# An antibody Fv against a WxcM-like C-terminal domain

## The starting design

The starting design is an antibody Fv that sits with both chains against a WxcM-like C-terminal domain from Bacteroidota. All structures and binding outcomes here are computed, not measured.

Target: MISIIPVEKAGEDERGSTHFFENDRTGQFIVAYRKQGSASGRHYHKGLSANKNPEKIILMQGEVTLNWFNVQGEEKGTEKIKAPALIAIEPYAWHEVIAETDIMILELNSFEDGNMDTFRV

Starting Fv: VH: QVQLVQSGAEVKKPGASVKVSCKASGYTSIDISAHWVRQAPGQGLEWMGRILELVDNTKYAPRLQDRVTMTRDTSTSTVYMELSSLRSEDTAVYYCARLFLKDDIYNLYWGQGTTVTVSS VL: DVVMTQSPLSLPVTLGQPASISCKSSQSLLDNDGKNQLNWFQQRPGQSPRRLIYEALFRDSGVPDRFSGSGSGTDFTLKISRVEAEDVGVYYCMQEMMVPETFGQGTRLEIK

The predicted pose of the binder on its target:
């Protein structure tokens, strides 16, 4: 239900490293900056939006704890994730993201994708 | 209908520990989280921390982090809060608040509260 | 810590009249889904708290429609359109965006 893929390193020099990922999404995306201690999510999606089937998030900087469970089954977990990483969240995975440091994320979806496909209440 | 029953009142001396339980019954839903909130006499509410019951993940208020432990027993649908090194300012009513998911609906229930008195 | 500031702290109201309680947070509670991580709770005398409003705007199950929430970002309001005797108690706002989660000081609603 959760896939955590290190973003492929293309190179490194005295300035730092360069990474690549493959993108299959179009439209409006979300860039978010979160302070250490923030909590995000606490919901699941049903895959009604293509950009939420699965939901894809790039952790560009920092560290998070991802807590998750399948609302339709027994799968569950807690993942500690360091940037850079691609996180894919399948439909029906309830999830909570805690920023363990200040973080930067890129969501490969729009706000509208979330509004039509978020189940928290 | 979910009912939350907390353990009975406790009287403790400074330096002791207390462990409060919160048992859920009558539910057929997913146990999302349990929060512990305390209220000193005549005071407001203070969040102590929470446990995500399915993954056994905890977050505590930094002020209490060194003294609080939250655990759960999934077989009995019971969550516990243990506070060590008790002080007089820990005198309070301790509430559990538990969130359940059933049929895409999130329901928040509260226990009746547990009075903990720390006397010198 | 996110500081939640309520006003007024004491609110005497005549039965049948409206009541309004303000809550201000020290930082924005608007998440990236466009929802505010702000709850309102009621605690009647001698009882456990209960949630009235979640995500700043939405009534919890079983909450009478005379209760409404509004606001976004840092400024939030709980309104009671016509106060009834059963509404006596203390009202708290609470944020759940940042750890630790934090409550306002409480607003004591009384019938005068």
């Amino acid at each position: 239900m959760i896939s955590i893929i290190p973003v492929e390193k293309a190179g490194e020099d005295e300035r730092g490293s360069t990474h690549f990922f493959e993108n299959d999404r179009t439209g409006q995306f979300i860039v978010a900056y979160r302070k250490q201690g923030s909590a995000s999510g606490r919901h699941y999606h049903k895959g009604l939006s293509a950009n939420k089937n699965p939901e894809k998030i790039i952790l560009m900087q920092g560290e998070v704890t991802l807590n998750w469970f399948n609302v339709q089954g027994e799968e569950k977990g807690t993942e500690k994730i360091k940037a850079p990483a691609l996180i894919a969240i399948e439909p029906y995975a309830w999830h909570e993201v805690i920023a363990e440091t200040d973080i930067m994320i890129l969501e490969l979806n729009s706000f509208e994708d979330g509004n039509m496909d978020t189940f928290r209440v | 209908q979910v009912q939350l029953v907390q353990s009975g009142a406790e009287v403790k001396k400074p330096g002791a520990s207390v462990k409060v339980s919160c048992k859920a019954s009558g539910y057929t839903s997913i146990d999302i989280s349990a929060h512990w909130v305390r209220q000193a006499p005549g005071q407001g509410l203070e969040w102590m921390g929470r446990i995500l019951e399915l993954v056994d993940n905890t977050k505590y208020a930094p002020r209490l982090q060194d003294r609080v432990t939250m655990t759960r027993d999934t077989s009995t649908s019971t969550v516990y809060m243990e506070l060590s090194s008790l002080r007089s300012e820990d005198t309070a009513v301790y509430y559990c608040a538990r969130l359940f998911l059933k049929d895409d609906i999130y329901n928040l229930y509260w226990g009746q509260g547990t009075t903990v008195t720390v006397s010198s | 810590d996110v500081v939640m500031t309520q006003s007024p702290l004491s609110l005497p109201v005549t039965l049948g009249q409206p009541a309004s309680i303000s809550c201000k947070s020290s930082q924005s509670l608007l998440d990236n889904d466009g929802k505010n991580q702000l709850n309102w709770f009621q605690q009647r005398p001698g009882q456990s708290p209960r949630r009235l409003i979640y995500e700043a705007l939405f009534r919890d199950s079983g909450v009478p429609d005379r209760f409404s929430g509004s606001g976004s970002g840092t400024d939030f309001t709980l309104k009671i359109s016509r106060v009834e005797a059963e509404d006596v108690g203390v009202y708290y706002c609470m944020q759940e965006m940042m750890v630790p989660e934090t409550f306002g000081q409480g607003t004591r609603l009384e019938i005068k």

Numbering is sequential along each chain. Binder residues are labelled heavy or light.

The heavy loops cover a hydrophobic patch formed by target F69, V71 and W94, and CDR-H3 extends to target Y44, K46 and F119. On the light side, CDR-L1 and CDR-L2 surround target R120, while the CDR-L3 backbone hydrogen bonds to that of target G37 and A39. Each step is compared with the parent, the best design up to that point.

## CDR-H3 and CDR-L2

Step 1 combines heavy D104N and light E55N. In the parent, heavy D104 hydrogen bonds to target Y44 and forms a salt bridge with target K46, while light E55 lies against target R120 and pairs with its charge. The computed outcome is strongly negative for binding, and no reliable pose emerges. Neutralizing both acids probably costs two salt bridges, though their shares cannot be separated.

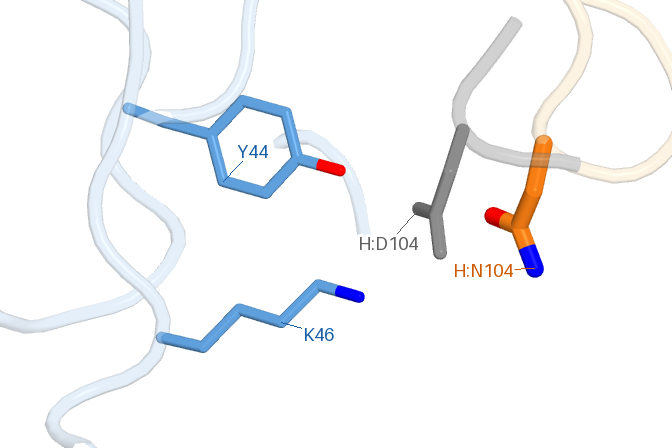
Heavy D104N beside target Y44 and K46, with the old side chain gray, the new one orange and target residues blue. Only one of the repeated predictions is pictured each time, with dashes for its possible hydrogen bonds; the text follows the consensus of the predictions, so the two can differ.

Step 2 is heavy Y106F. The tyrosine rests against target W94, F119, R120 and V121 and hydrogen bonds to the target F119 backbone. The variant is predicted to bind about as well as the parent, which is retained. Phenylalanine lacks the hydrogen bond but keeps the packing and adds target Y44, suggesting that the ring matters more than the hydroxyl.

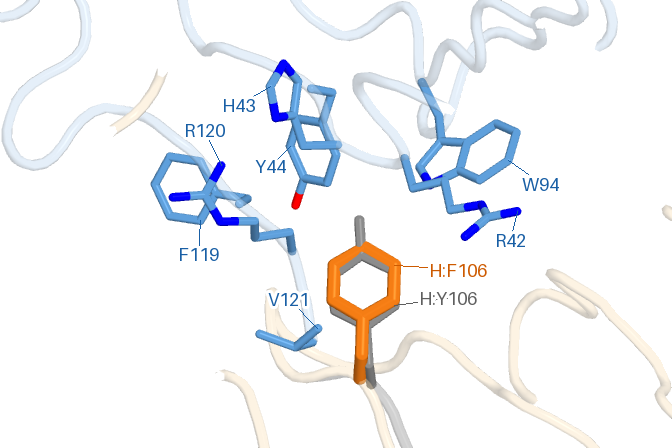
Heavy Y106F among target Y44, W94, F119, R120 and V121.

## The heavy loops at target W94

Step 3, heavy L52S, replaces a leucine that touches target N67 and W94. With it applied, predicted binding is greatly reduced, and the Fv cannot be placed with confidence. Serine is likely too small and polar to cover the tryptophan as leucine does.

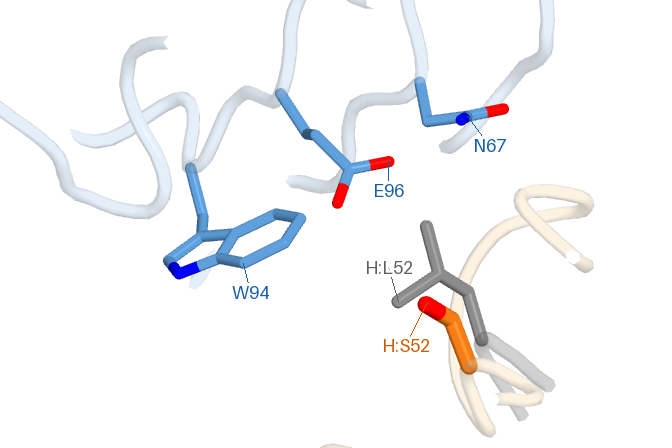
Heavy L52S, overlaid on the parent's pose, near target N67, W94 and E96.

Step 4, heavy I32V, shortens a side chain lying against target F69 and W94. This variant outperforms the parent in predicted binding and becomes the new parent. Valine touches only target W94, while heavy L101 gains contact with target Y44 and heavy D104 with target F119. Removing a methyl group may let the neighbouring CDR-H3 settle closer.

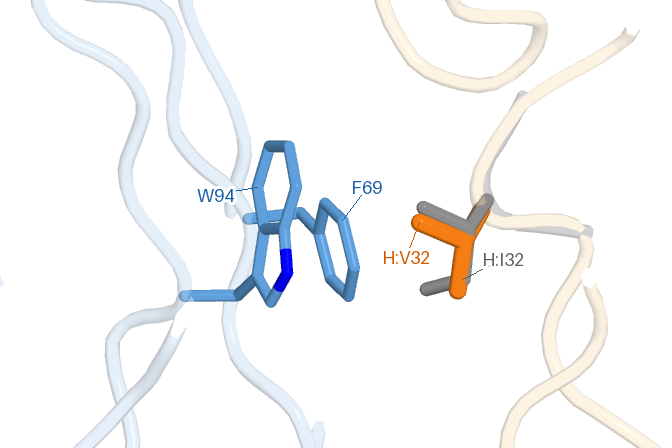
Heavy I32V beside target F69 and W94.

## CDR-L3 and CDR-L1

Step 5 is light M98K, where methionine lies across target G37 and S38. The prediction marks it as a much worse binder, with no dependable pose. Lysine is similarly long and flexible, so the likely problem is holding a charge against this surface without an acidic partner.

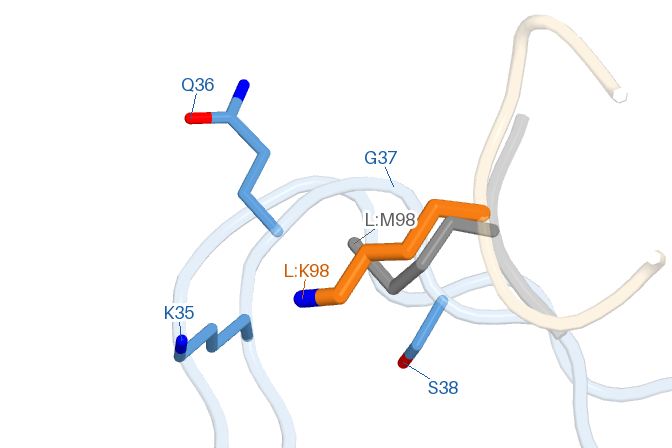
Light M98K, overlaid on the parent's pose, along target K35, Q36, G37 and S38.

Step 6 is light K35Y, at a lysine running alongside target R120. Against the parent, the computed effect on binding is strongly negative. The model gives no trustworthy contacts to explain this, though a rigid ring may fit poorly where a flexible chain could adapt.

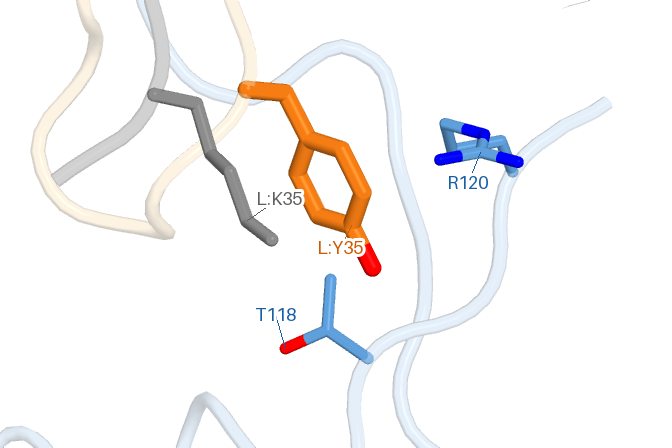
Light K35Y near target T118 and R120.

## CDR-H3 at target Y44 and V71

Step 7, heavy L101Y, enlarges a residue touching target Y44 and V71. It is expected to leave the Fv far less able to bind. Tyrosine keeps both contacts and adds a hydrogen bond to target Y44, but heavy D104 and Y106 both lose hold of target F119. The ring seems to gain its bond by displacing the rest of the loop.

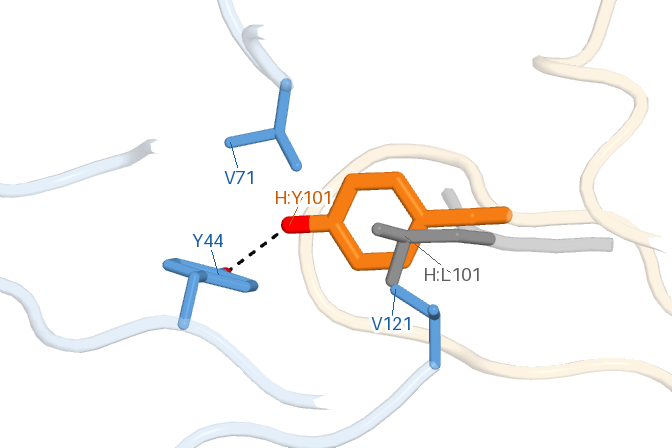
Heavy L101Y with target Y44, V71 and V121.

## Polar contacts and neighbouring loops

Step 8 pairs light D33W with light M98L. The aspartate forms a salt bridge with target R120, and the methionine covers target G37 and S38. With both applied, modelled binding is sharply reduced and the pose is unresolved. A bulky indole replacing a charge in polar surroundings is a plausible cause, but the leucine may contribute.

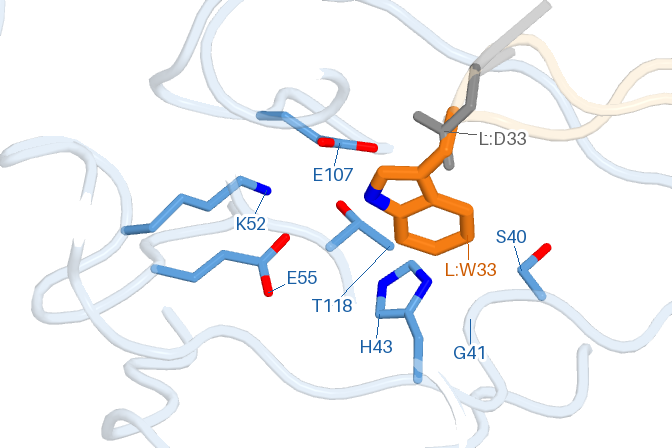
Light D33W near target H43, K52, E107 and T118.

Step 9 combines heavy R50K and light N32R. Heavy R50 forms a salt bridge with target E96, close to the like charge of target R42. Light N32 hydrogen bonds to target R34 and E107 and touches target F111. This variant falls far short of the parent in predicted binding and has no convincing placement. Lysine might reach target E96 poorly, or the new arginine might crowd and repel target R34; neither mutation is tested alone.

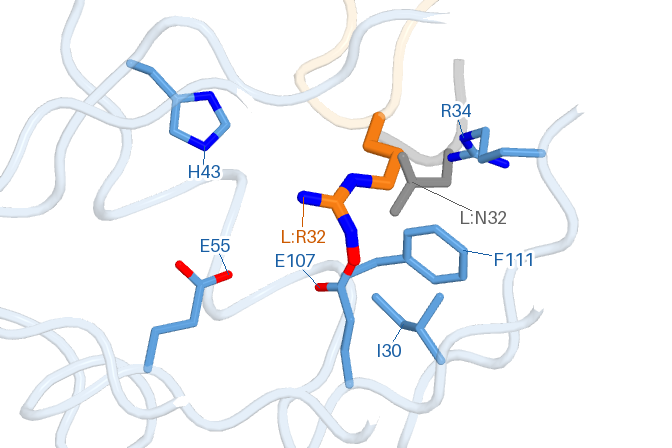
Light N32R near target I30, R34, E107 and F111.

## CDR-H1 and CDR-H3

Step 10 is heavy V32M, at the valine resting on target W94. The prediction is a much worse binder. Methionine touches target F69 and V121 instead, heavy I30 loses target F69 and V71, and heavy L101 loses target Y44. With valine ahead of both isoleucine and methionine, the site appears to suit a compact side chain that leaves its neighbours room.

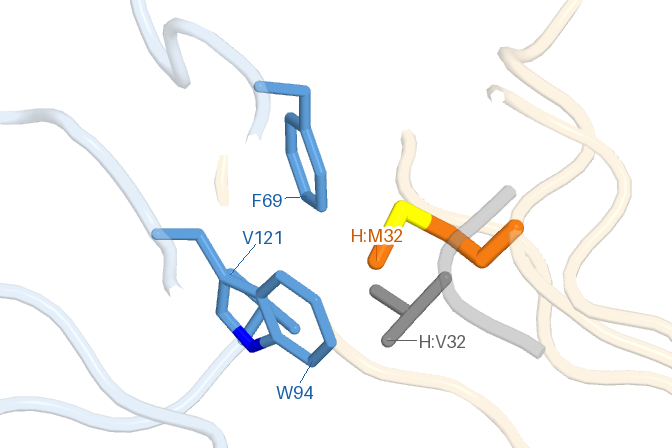
Heavy V32M with target F69, W94 and V121.

Step 11 is heavy D104L. The aspartate hydrogen bonds to target Y44, pairs with target K46 and touches target F119. The computed result is heavily unfavorable for binding, leaving no credible pose. Leucine can make neither polar interaction, which suggests that the carboxylate matters and is consistent with step 1.

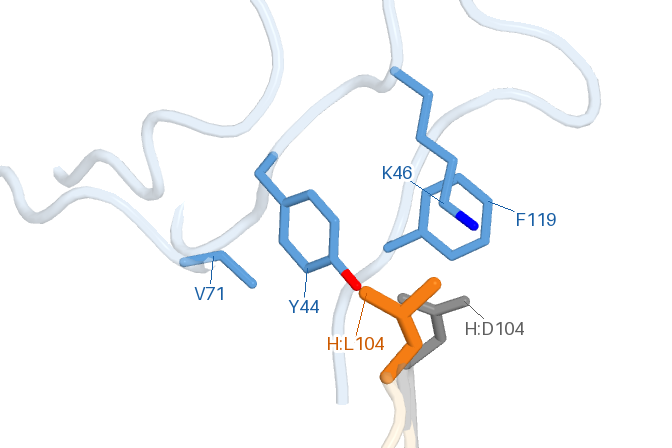
Heavy D104L, overlaid on the parent's pose, near target Y44, K46, V71 and F119.

## CDR-L3 and CDR-L2

Step 12 combines light M97I and light V99I, at residues whose backbones hydrogen bond to those of target A39 and G37, respectively. The pair is predicted to leave the Fv better able to bind, and both are carried forward. The backbone bonds persist, and light I99 now reaches target I98. Light N32 gains target I30, light D33 trades its salt bridge from target R120 to K52 and touches target G114, and heavy Y106 loses its hydrogen bond. Added hydrophobic contact may help, as may the preference of β-branched residues for an extended backbone, but neither mutation can be credited alone.

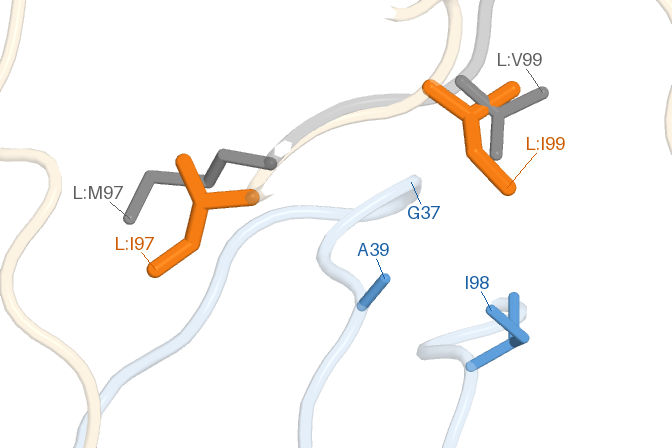
Light M97I and V99I with target G37, A39 and I98.

Step 13 pairs light F58W with light M98L. The phenylalanine touches target R120, and the methionine still covers target G37 and S38. With these applied, predicted binding is reduced, so the parent stays. Both new residues keep those contacts, but light D33, K35 and Y54 lose their packing against target G114, N115 and R120, respectively. Either mutation could be shifting the light chain. Since leucine permits a pose here, light D33W looks the likelier cause in step 8, although the parents differ.

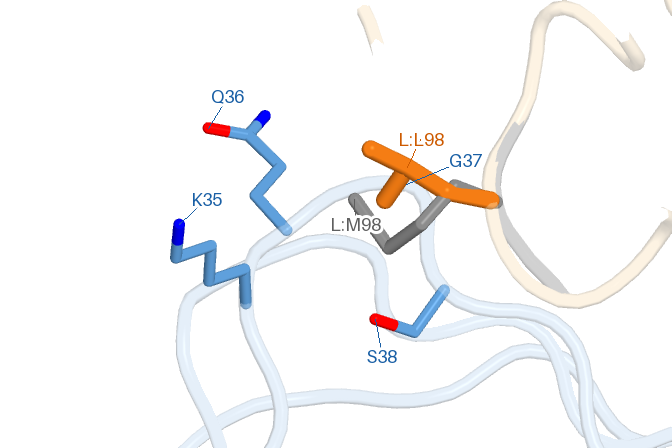
Light M98L along target K35, Q36, G37 and S38.

## The CDR-H2 backbone

Step 14 is heavy E53P, at a glutamate with no persistent target contact. The variant outperforms the parent in modelled binding and is kept. Proline makes no lasting contact either, so contacts do not explain the gain. It may stiffen the loop between heavy L52 and L54, both of which touch the target.

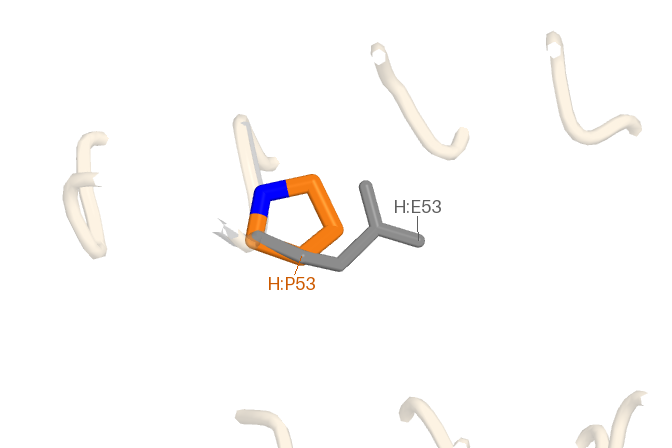
Heavy E53P, with no target residue close enough to be drawn.

## What the target wants

The best design overall carries heavy I32V and E53P with light M97I and V99I, and is predicted to bind far better than the start.

Final Fv: VH: QVQLVQSGAEVKKPGASVKVSCKASGYTSIDVSAHWVRQAPGQGLEWMGRILPLVDNTKYAPRLQDRVTMTRDTSTSTVYMELSSLRSEDTAVYYCARLFLKDDIYNLYWGQGTTVTVSS VL: DVVMTQSPLSLPVTLGQPASISCKSSQSLLDNDGKNQLNWFQQRPGQSPRRLIYEALFRDSGVPDRFSGSGSGTDFTLKISRVEAEDVGVYYCMQEIMIPETFGQGTRLEIK

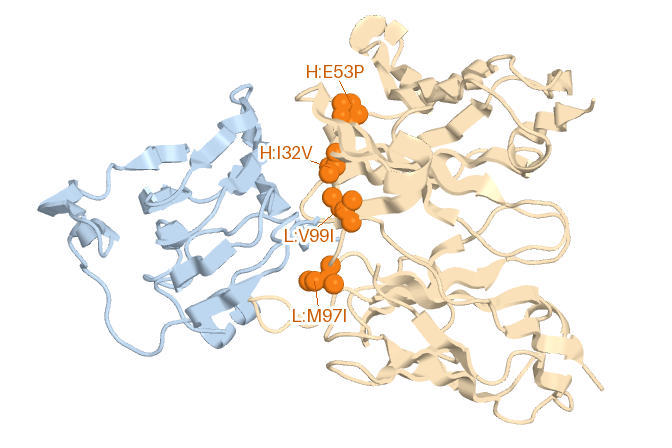
The final complex, with the target pale blue, the binder pale orange and side chains that differ from the start as orange spheres.

Over target F69, V71 and W94, the predictions favor closely sized aliphatic side chains: valine at heavy 32 and leucine at heavy 52 and 101. They also favor aspartate at heavy 104, facing target Y44 and K46, and proline at heavy 53. Tyrosine and phenylalanine serve about equally at heavy 106.

On the light chain, they favor isoleucines at 97 and 99, taken together, around methionine at 98, with the backbone paired to target G37 and A39. Light K35 is preferred to tyrosine. Light N32, D33 and E55 and heavy R50 supply polar contacts that seem worth keeping, although each is changed only alongside another mutation.

The predictions disfavor removing the charge at heavy 104, adding a positive one at light 98, placing a small polar residue at heavy 52, or adding bulk at heavy 32 or 101. A larger side chain can gain a contact of its own while costing its neighbours theirs.